Minibinder variants against a putative nickel-responsive regulator

The target was a putative nickel-responsive regulator, and the sequence used may represent one domain of it. The site lay mainly on its beta strands.

Target sequence: MPEEIKRFGVSMESELLTEFDRYIADHAYTNRSEAIRDLIRRALVQEEWTHDRETVGAINLVYDHHVPELSRKLNQLQHDFPGHVIASLHVHLDHHHCMEVVVARGRAHEIKTLADRLIALRGVLHGALTGSSAGAPGGAGRHHEHPHPHPHD

The binder, a 74-residue miniprotein, met this site chiefly through its third strand and its helix.

Starting sequence: ERVEVEREDDPARGVVIIRIYFTQNEDPNYDIRKNPDLLIEITIFREYAEDPRVLRLLSEGVERIRRLHALENQ

Predicted starting complex, target first:
């Protein structure tokens, strides 16, 4: 069963094509078609096309709960968050100060944006995001090939 | 140390609220809910209230808060 091959034409700047031909030679490709197919397959397979993986993070805040409108603004930002606020812990530290931990699920960059906005509110005295790195090198600066057997399976 | 835990279901918001009260006052007649040394209030959307990942993160949060509270009282 022969594979079906379709042909198409490509136009590009002369200098770019010269650079591509050098790349072809440097990588021992036989011809331009072989190189183009390989580059396309790699681009389509690379997981970097995907959005940030969904992750869970904790946003730690200390704030003065007597600041006008602060509670409403904190709630509004959490409500507008594209991901999910899945839980929160709230602690009255003393008469003026509360500590809150907001547990959020969503894309890593969206959780970071939520954290930055909450921390920037007037009346928030301290804040930090923990456990937020989705799919990034969250532990191991390693290169994990495909999911072949490590100690699991 | 005395610890009291309260659970409130809030169907209108779709959450479960858990309040954990702590005091060093050992008098059994002491009103811990009026004057806790520490109150931790946890709000969980109902669909996550039994999720082991969420419970572990919340437990870690409670422990962190208690550690910070103990340091502030040294």

All structures and effects on binding described here were computed, and none was measured in an experiment. Each variant was made from the best design so far and ranked against it. Edits always refer to binder residues.

1. L58V left the ranking about where it was. In the binder's helix, leucine had rested against target A87 and V103, whereas the shorter valine met target L89. One hydrophobic contact apparently made up for the others, and the starting design stayed in place.

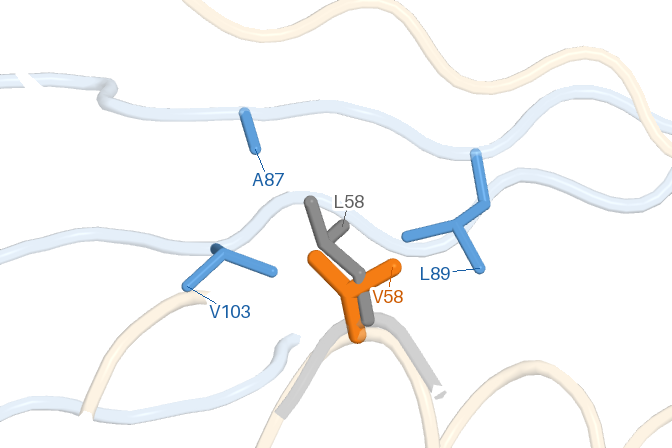
L58V beside target A87, L89 and V103, with the old side chain gray, the new one orange and target residues blue. Here and below, any dashes link polar atoms that lie close in one sampled model; the text goes by what most predictions agree on, which may be fewer bonds.

2. Y48I ranked lower and was dropped. This loop tyrosine had lain against target I86 and R105 and hydrogen-bonded to the arginine. Isoleucine has neither the ring nor the hydroxyl, which may explain the loss, although the variant could not be placed reliably on the target.

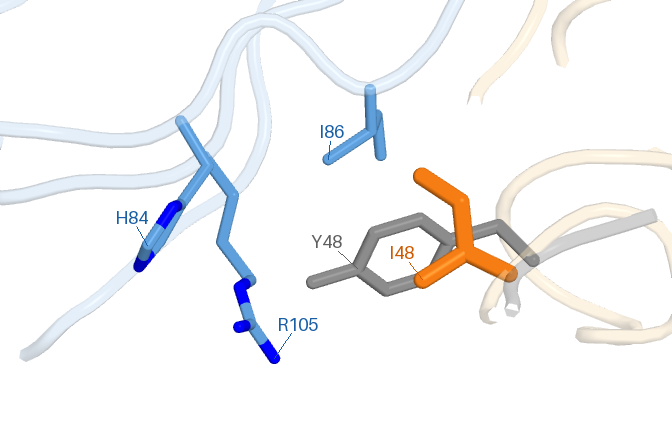
Y48I laid onto the earlier design's pose, near target H84, I86 and R105.

3. I65V ranked far higher and became the best design so far. The helix residue kept its contacts with target V91 and M99 but let go of L89. Binder L38 now reached target V91 and binder R53 reached target V56, while binder L68 left target M99. Removing a methyl group may have let the helix settle more comfortably against the sheet.

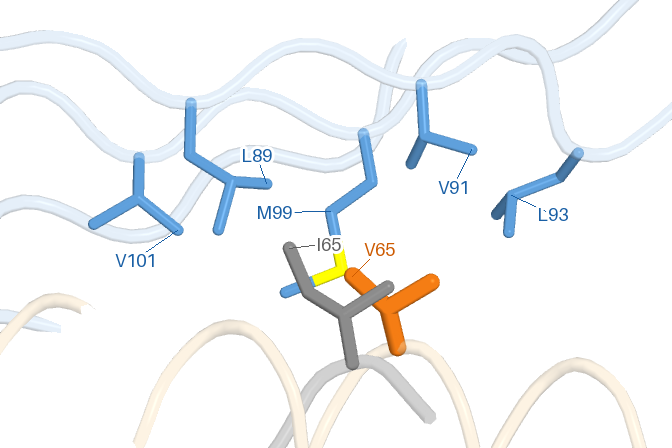
I65V among target L89, V91, L93, M99 and V101.

4. With V54M, the design ranked far lower, so valine stayed. It had sat in the helix against target I86 and V103, and the methionine variant gave no dependable binding geometry. The longer side chain plausibly needed more room than this hydrophobic spot offered.

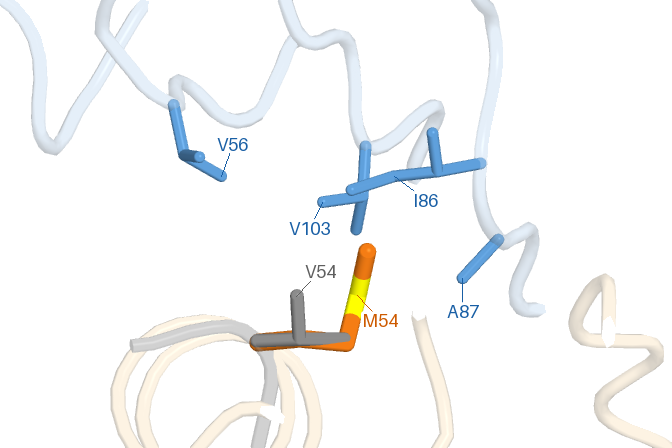
V54M laid onto the earlier design's pose, with target V56, I86, A87 and V103.

5. T43H ranked far lower and was discarded. The backbone hydrogen bond from this strand position to target S88 survived, but binder L38 lost touch with target V91. Threonine's branched side chain favors strands, and a bulkier histidine may have unsettled this one, though the contacts hardly accounted for so large a drop.

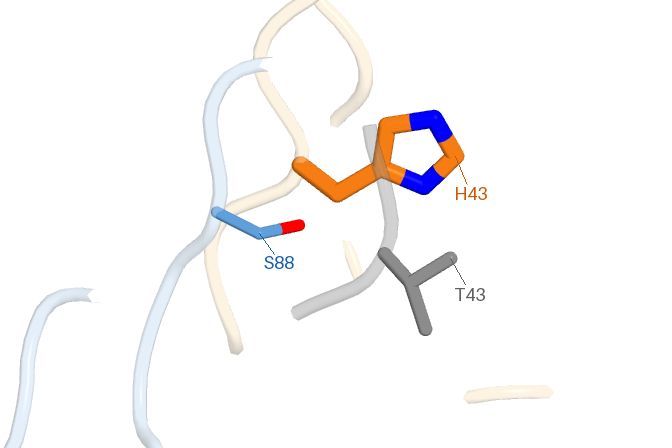
T43H next to target S88.

6. L38M made little difference to the ranking and was not kept at this stage. Leucine and methionine both reached from the third strand to target V91, suggesting that either hydrophobic side chain could cover it.

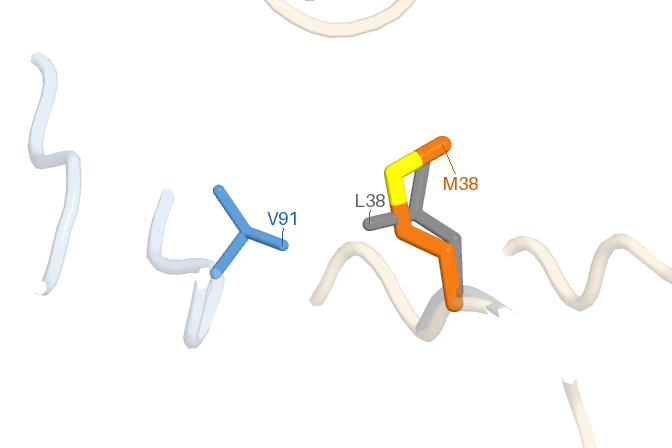
L38M beside target V91, with the old binder laid onto the new pose.

7. L38F+R53V+V62D ranked far lower and was set aside. Previously, binder L38 had touched target V91, binder R53 had touched target V56, and binder V62 had grazed target L89. The variant's placement was too uncertain to read new contacts. An aspartate near a hydrophobic surface could be costly, but no single edit could be blamed.

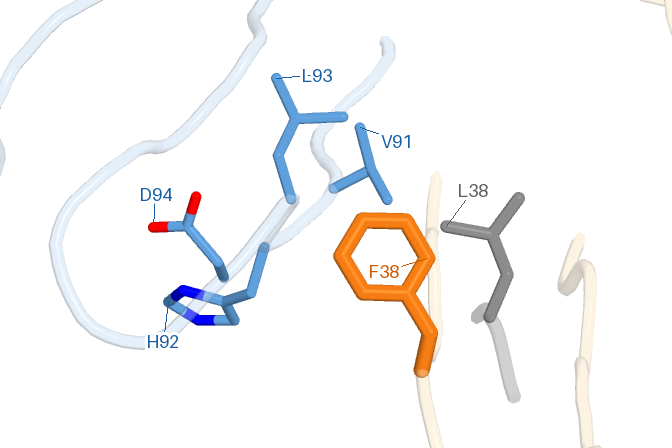
L38F laid onto the earlier design's pose, near target V91, H92, L93 and D94.

8. L57W sent the design far lower in the ranking, and leucine was retained. It had stretched from the helix across target V56, G57 and A58, whereas tryptophan met target V103. Binder Y48 lost its packing and hydrogen bond with target R105, and binder L38 left target V91. The large double ring probably shifted the wider interface.

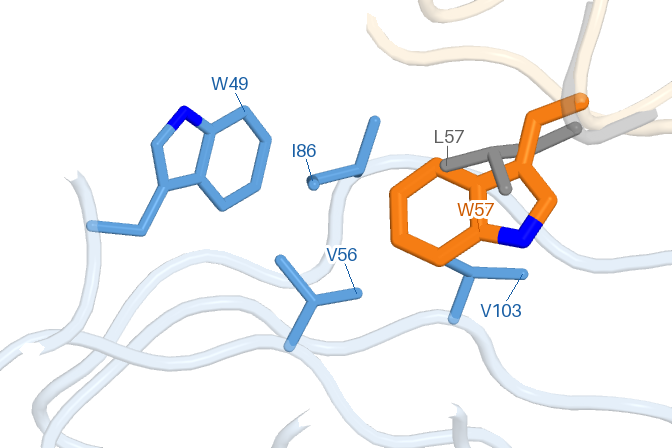
L57W with target W49, V56, I86 and V103, the old binder laid onto the new pose.

9. T43V ranked about level, so threonine remained. The backbone hydrogen bond to target S88 persisted. Valine has nearly the shape of threonine without its hydroxyl, so, taken with the histidine result, this suggested that a compact, branched shape mattered more here than polarity.

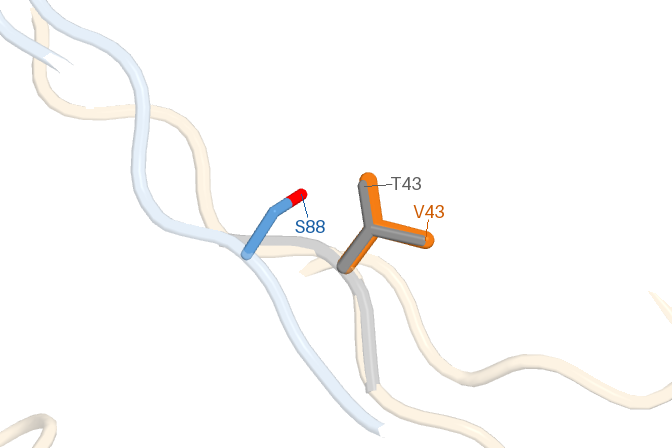
T43V beside target S88, with the old binder laid onto the new pose.

10. The combination E41W+F45I+L58W ranked far lower and was dropped. Binder E41 and F45 had made backbone hydrogen bonds to target H90 and I86, respectively, and binder L58 had nestled against target A87 and V103. No trustworthy arrangement emerged for the variant. Crowding by tryptophan was one possible cause, but the edits were not separated.

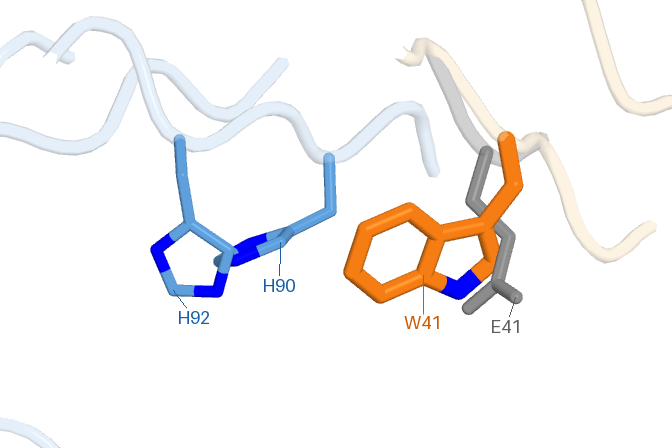
E41W laid onto the earlier design's pose, near target H90 and H92.

11. E72Y ranked higher and was carried forward. Near the end of the helix, glutamate had placed a negative charge close to target D94. Tyrosine lay against target L93 and H97, probably replacing repulsion with useful packing. Binder L68 regained target M99 and binder N73 hydrogen-bonded to the backbone of target L93, although binder R53 left target V56.

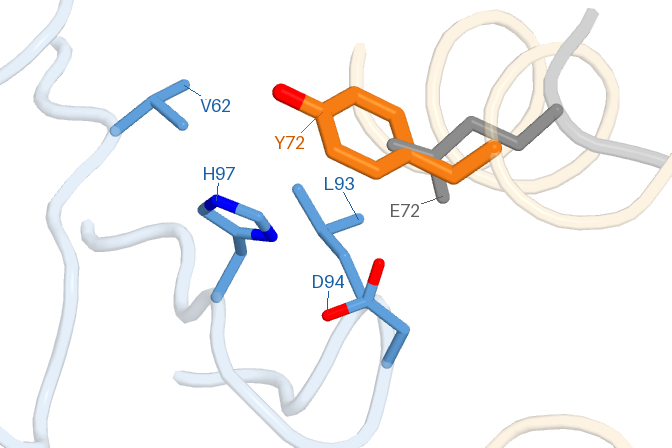
E72Y among target V62, L93, D94 and H97.

12. After F45K, the ranking was essentially unchanged, and phenylalanine stayed. Lysine preserved both the backbone hydrogen bond and the packing with target I86. Its long aliphatic stem seemed able to stand in for the ring at this strand position.

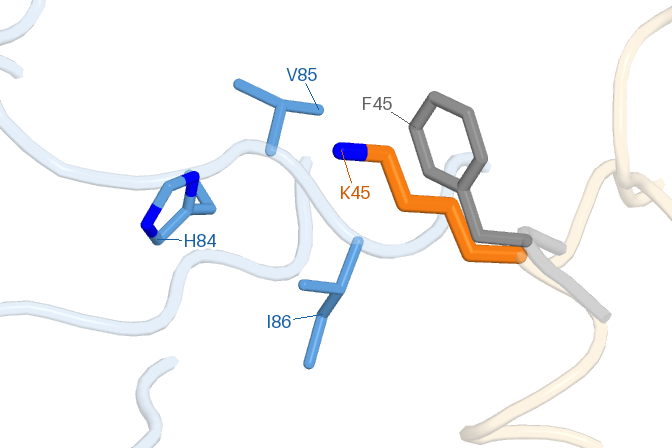
F45K alongside target H84, V85 and I86.

13. I40L+E41M+F45A ranked lower and was not kept. These strand positions retained their partners: binder L40 touched target L89 and V91, binder M41 paired with the backbone of target H90, and binder A45 still bonded to and touched target I86. The contacts therefore left the decline unexplained.

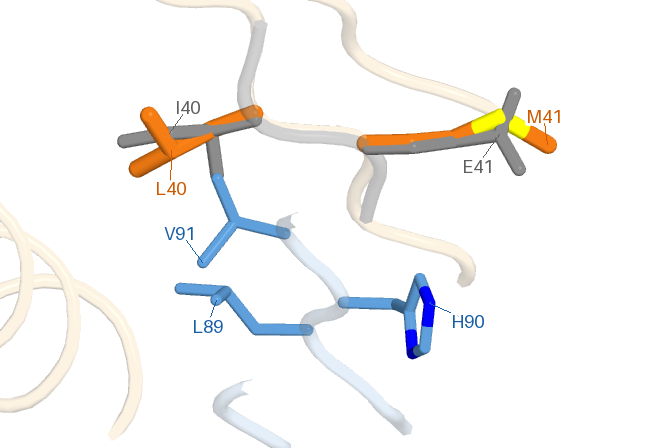
I40L+E41M opposite target L89, H90 and V91.

14. V62F ranked much the same as the best design so far, which kept its valine. Both side chains only brushed target L89, though binder R53 recovered its contact with target V56. This helix position appeared too peripheral for a larger hydrophobic group to add much.

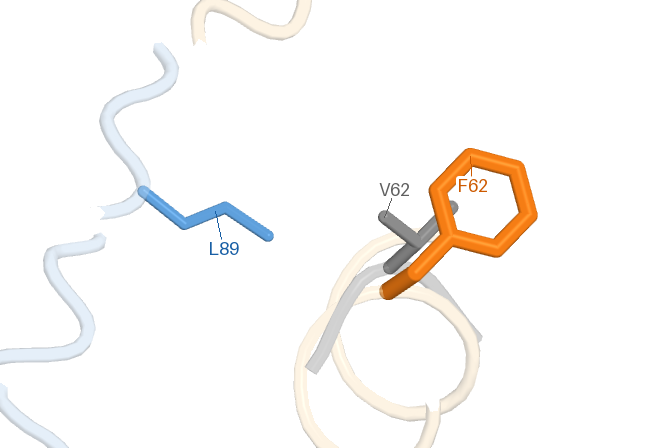
V62F near target L89, with the old binder laid onto the new pose.

15. L38M+V65A+L71V ranked higher, and all three edits were carried forward. Binder M38 still touched target V91, binder A65 still met target V91 and M99, and binder position 71 had no lasting target contact before or after. A closer fit around alanine would agree with the earlier I65V result, and L38M alone had been neutral, but the gain could be assigned only to the combination.

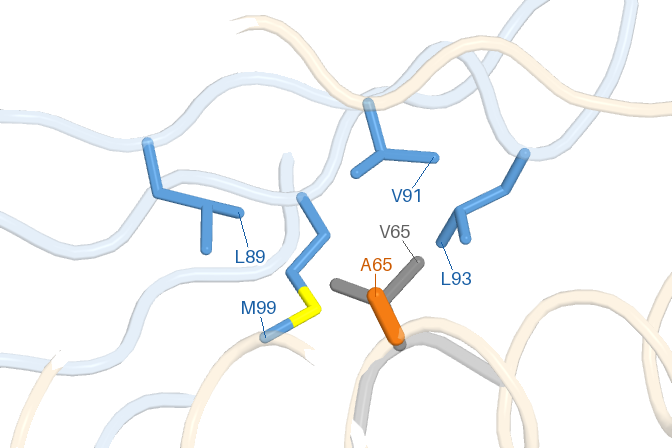
V65A facing target L89, V91, L93 and M99.

16. L58I brought no real change in rank and was not adopted. Leucine's packing against target A87 and V103 gave way to glancing contacts with target A87, S88, L89 and V103, and binder V54 also lost target V103. As with valine earlier, the position seemed tolerant of another modest aliphatic side chain.

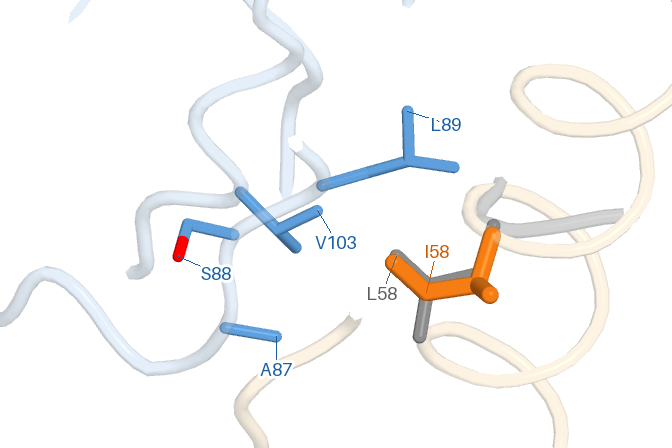
L58I beside target A87, S88, L89 and V103.

17. R46Q+L57F+R64L ranked about even, leaving the best design so far in place. Binder loop position 46 had no persistent contact either way. Binder F57 kept target V56, G57 and A58 and added V103 and G131. Binder L64 kept target M99 and reached N60 but lacked arginine's hydrogen bond to target H126, while binder A65 lost target V91. Gains and losses may have cancelled.

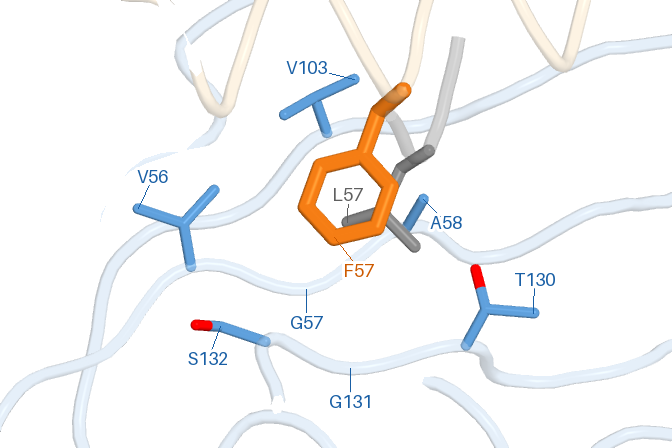
L57F with target V56, G57, A58, V103 and G131 among the surrounding residues.

18. I40W+V54I+A65I ranked far lower and was discarded. Binder W40 still met target L89 and V91, and binder I54 still met target I86 and V103. Binder I65 kept target M99 but exchanged V91 for N60 and V101. Elsewhere, binder F45 gained target V85, binder Y48 stopped leaning on target R105, and binder L57 left target G57 and A58. Added bulk may have displaced the helix, though no edit was isolated.

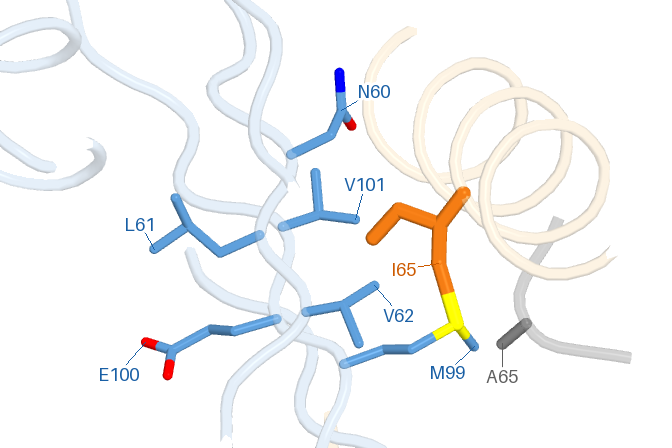
A65I near target N60, M99 and V101, with the old binder laid onto the new pose.

The best design overall was variant 15, which ranked far higher than the start and had a confidently predicted interface. It differed from the starting sequence by L38M+I65A+L71V+E72Y.

Final sequence: ERVEVEREDDPARGVVIIRIYFTQNEDPNYDIRKNPDMLIEITIFREYAEDPRVLRLLSEGVERARRLHAVYNQ

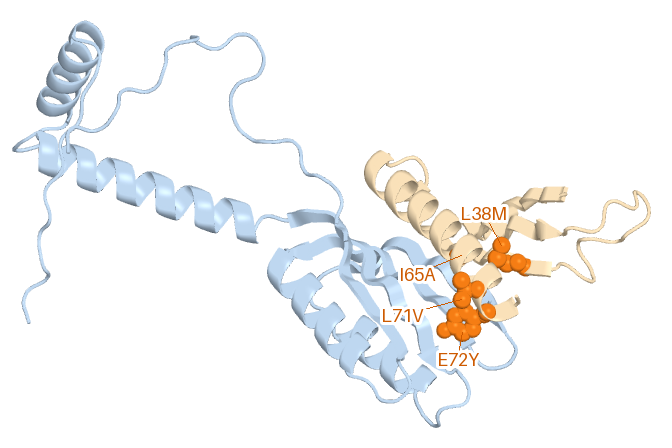
The whole final complex, with the target pale blue, the binder pale orange and side chains that differ from the start as orange spheres.

The predictions favored a binder that extended the target's sheet, with backbone hydrogen bonds from binder positions 41, 43 and 45 to target H90, S88 and I86. Threonine or valine suited position 43, and phenylalanine or lysine suited 45. Hydrophobic side chains at binder positions 38, 40, 42 and 44 covered target V91, L89 and A87, while tyrosine at binder position 48 supplied both packing and a hydrogen bond to target R105.

Along the binder's helix, the predictions favored hydrophobic side chains of restrained size: valine at 54, leucine or possibly phenylalanine at 57, a modest aliphatic residue at 58, and valine or alanine at 65, facing target V91 and M99. At binder position 72, they preferred tyrosine against target L93 and H97 to a negative charge near target D94. The other binder choices to avoid, on the evidence of single edits, were histidine at 43, isoleucine at 48 or 65, methionine at 54 and tryptophan at 57.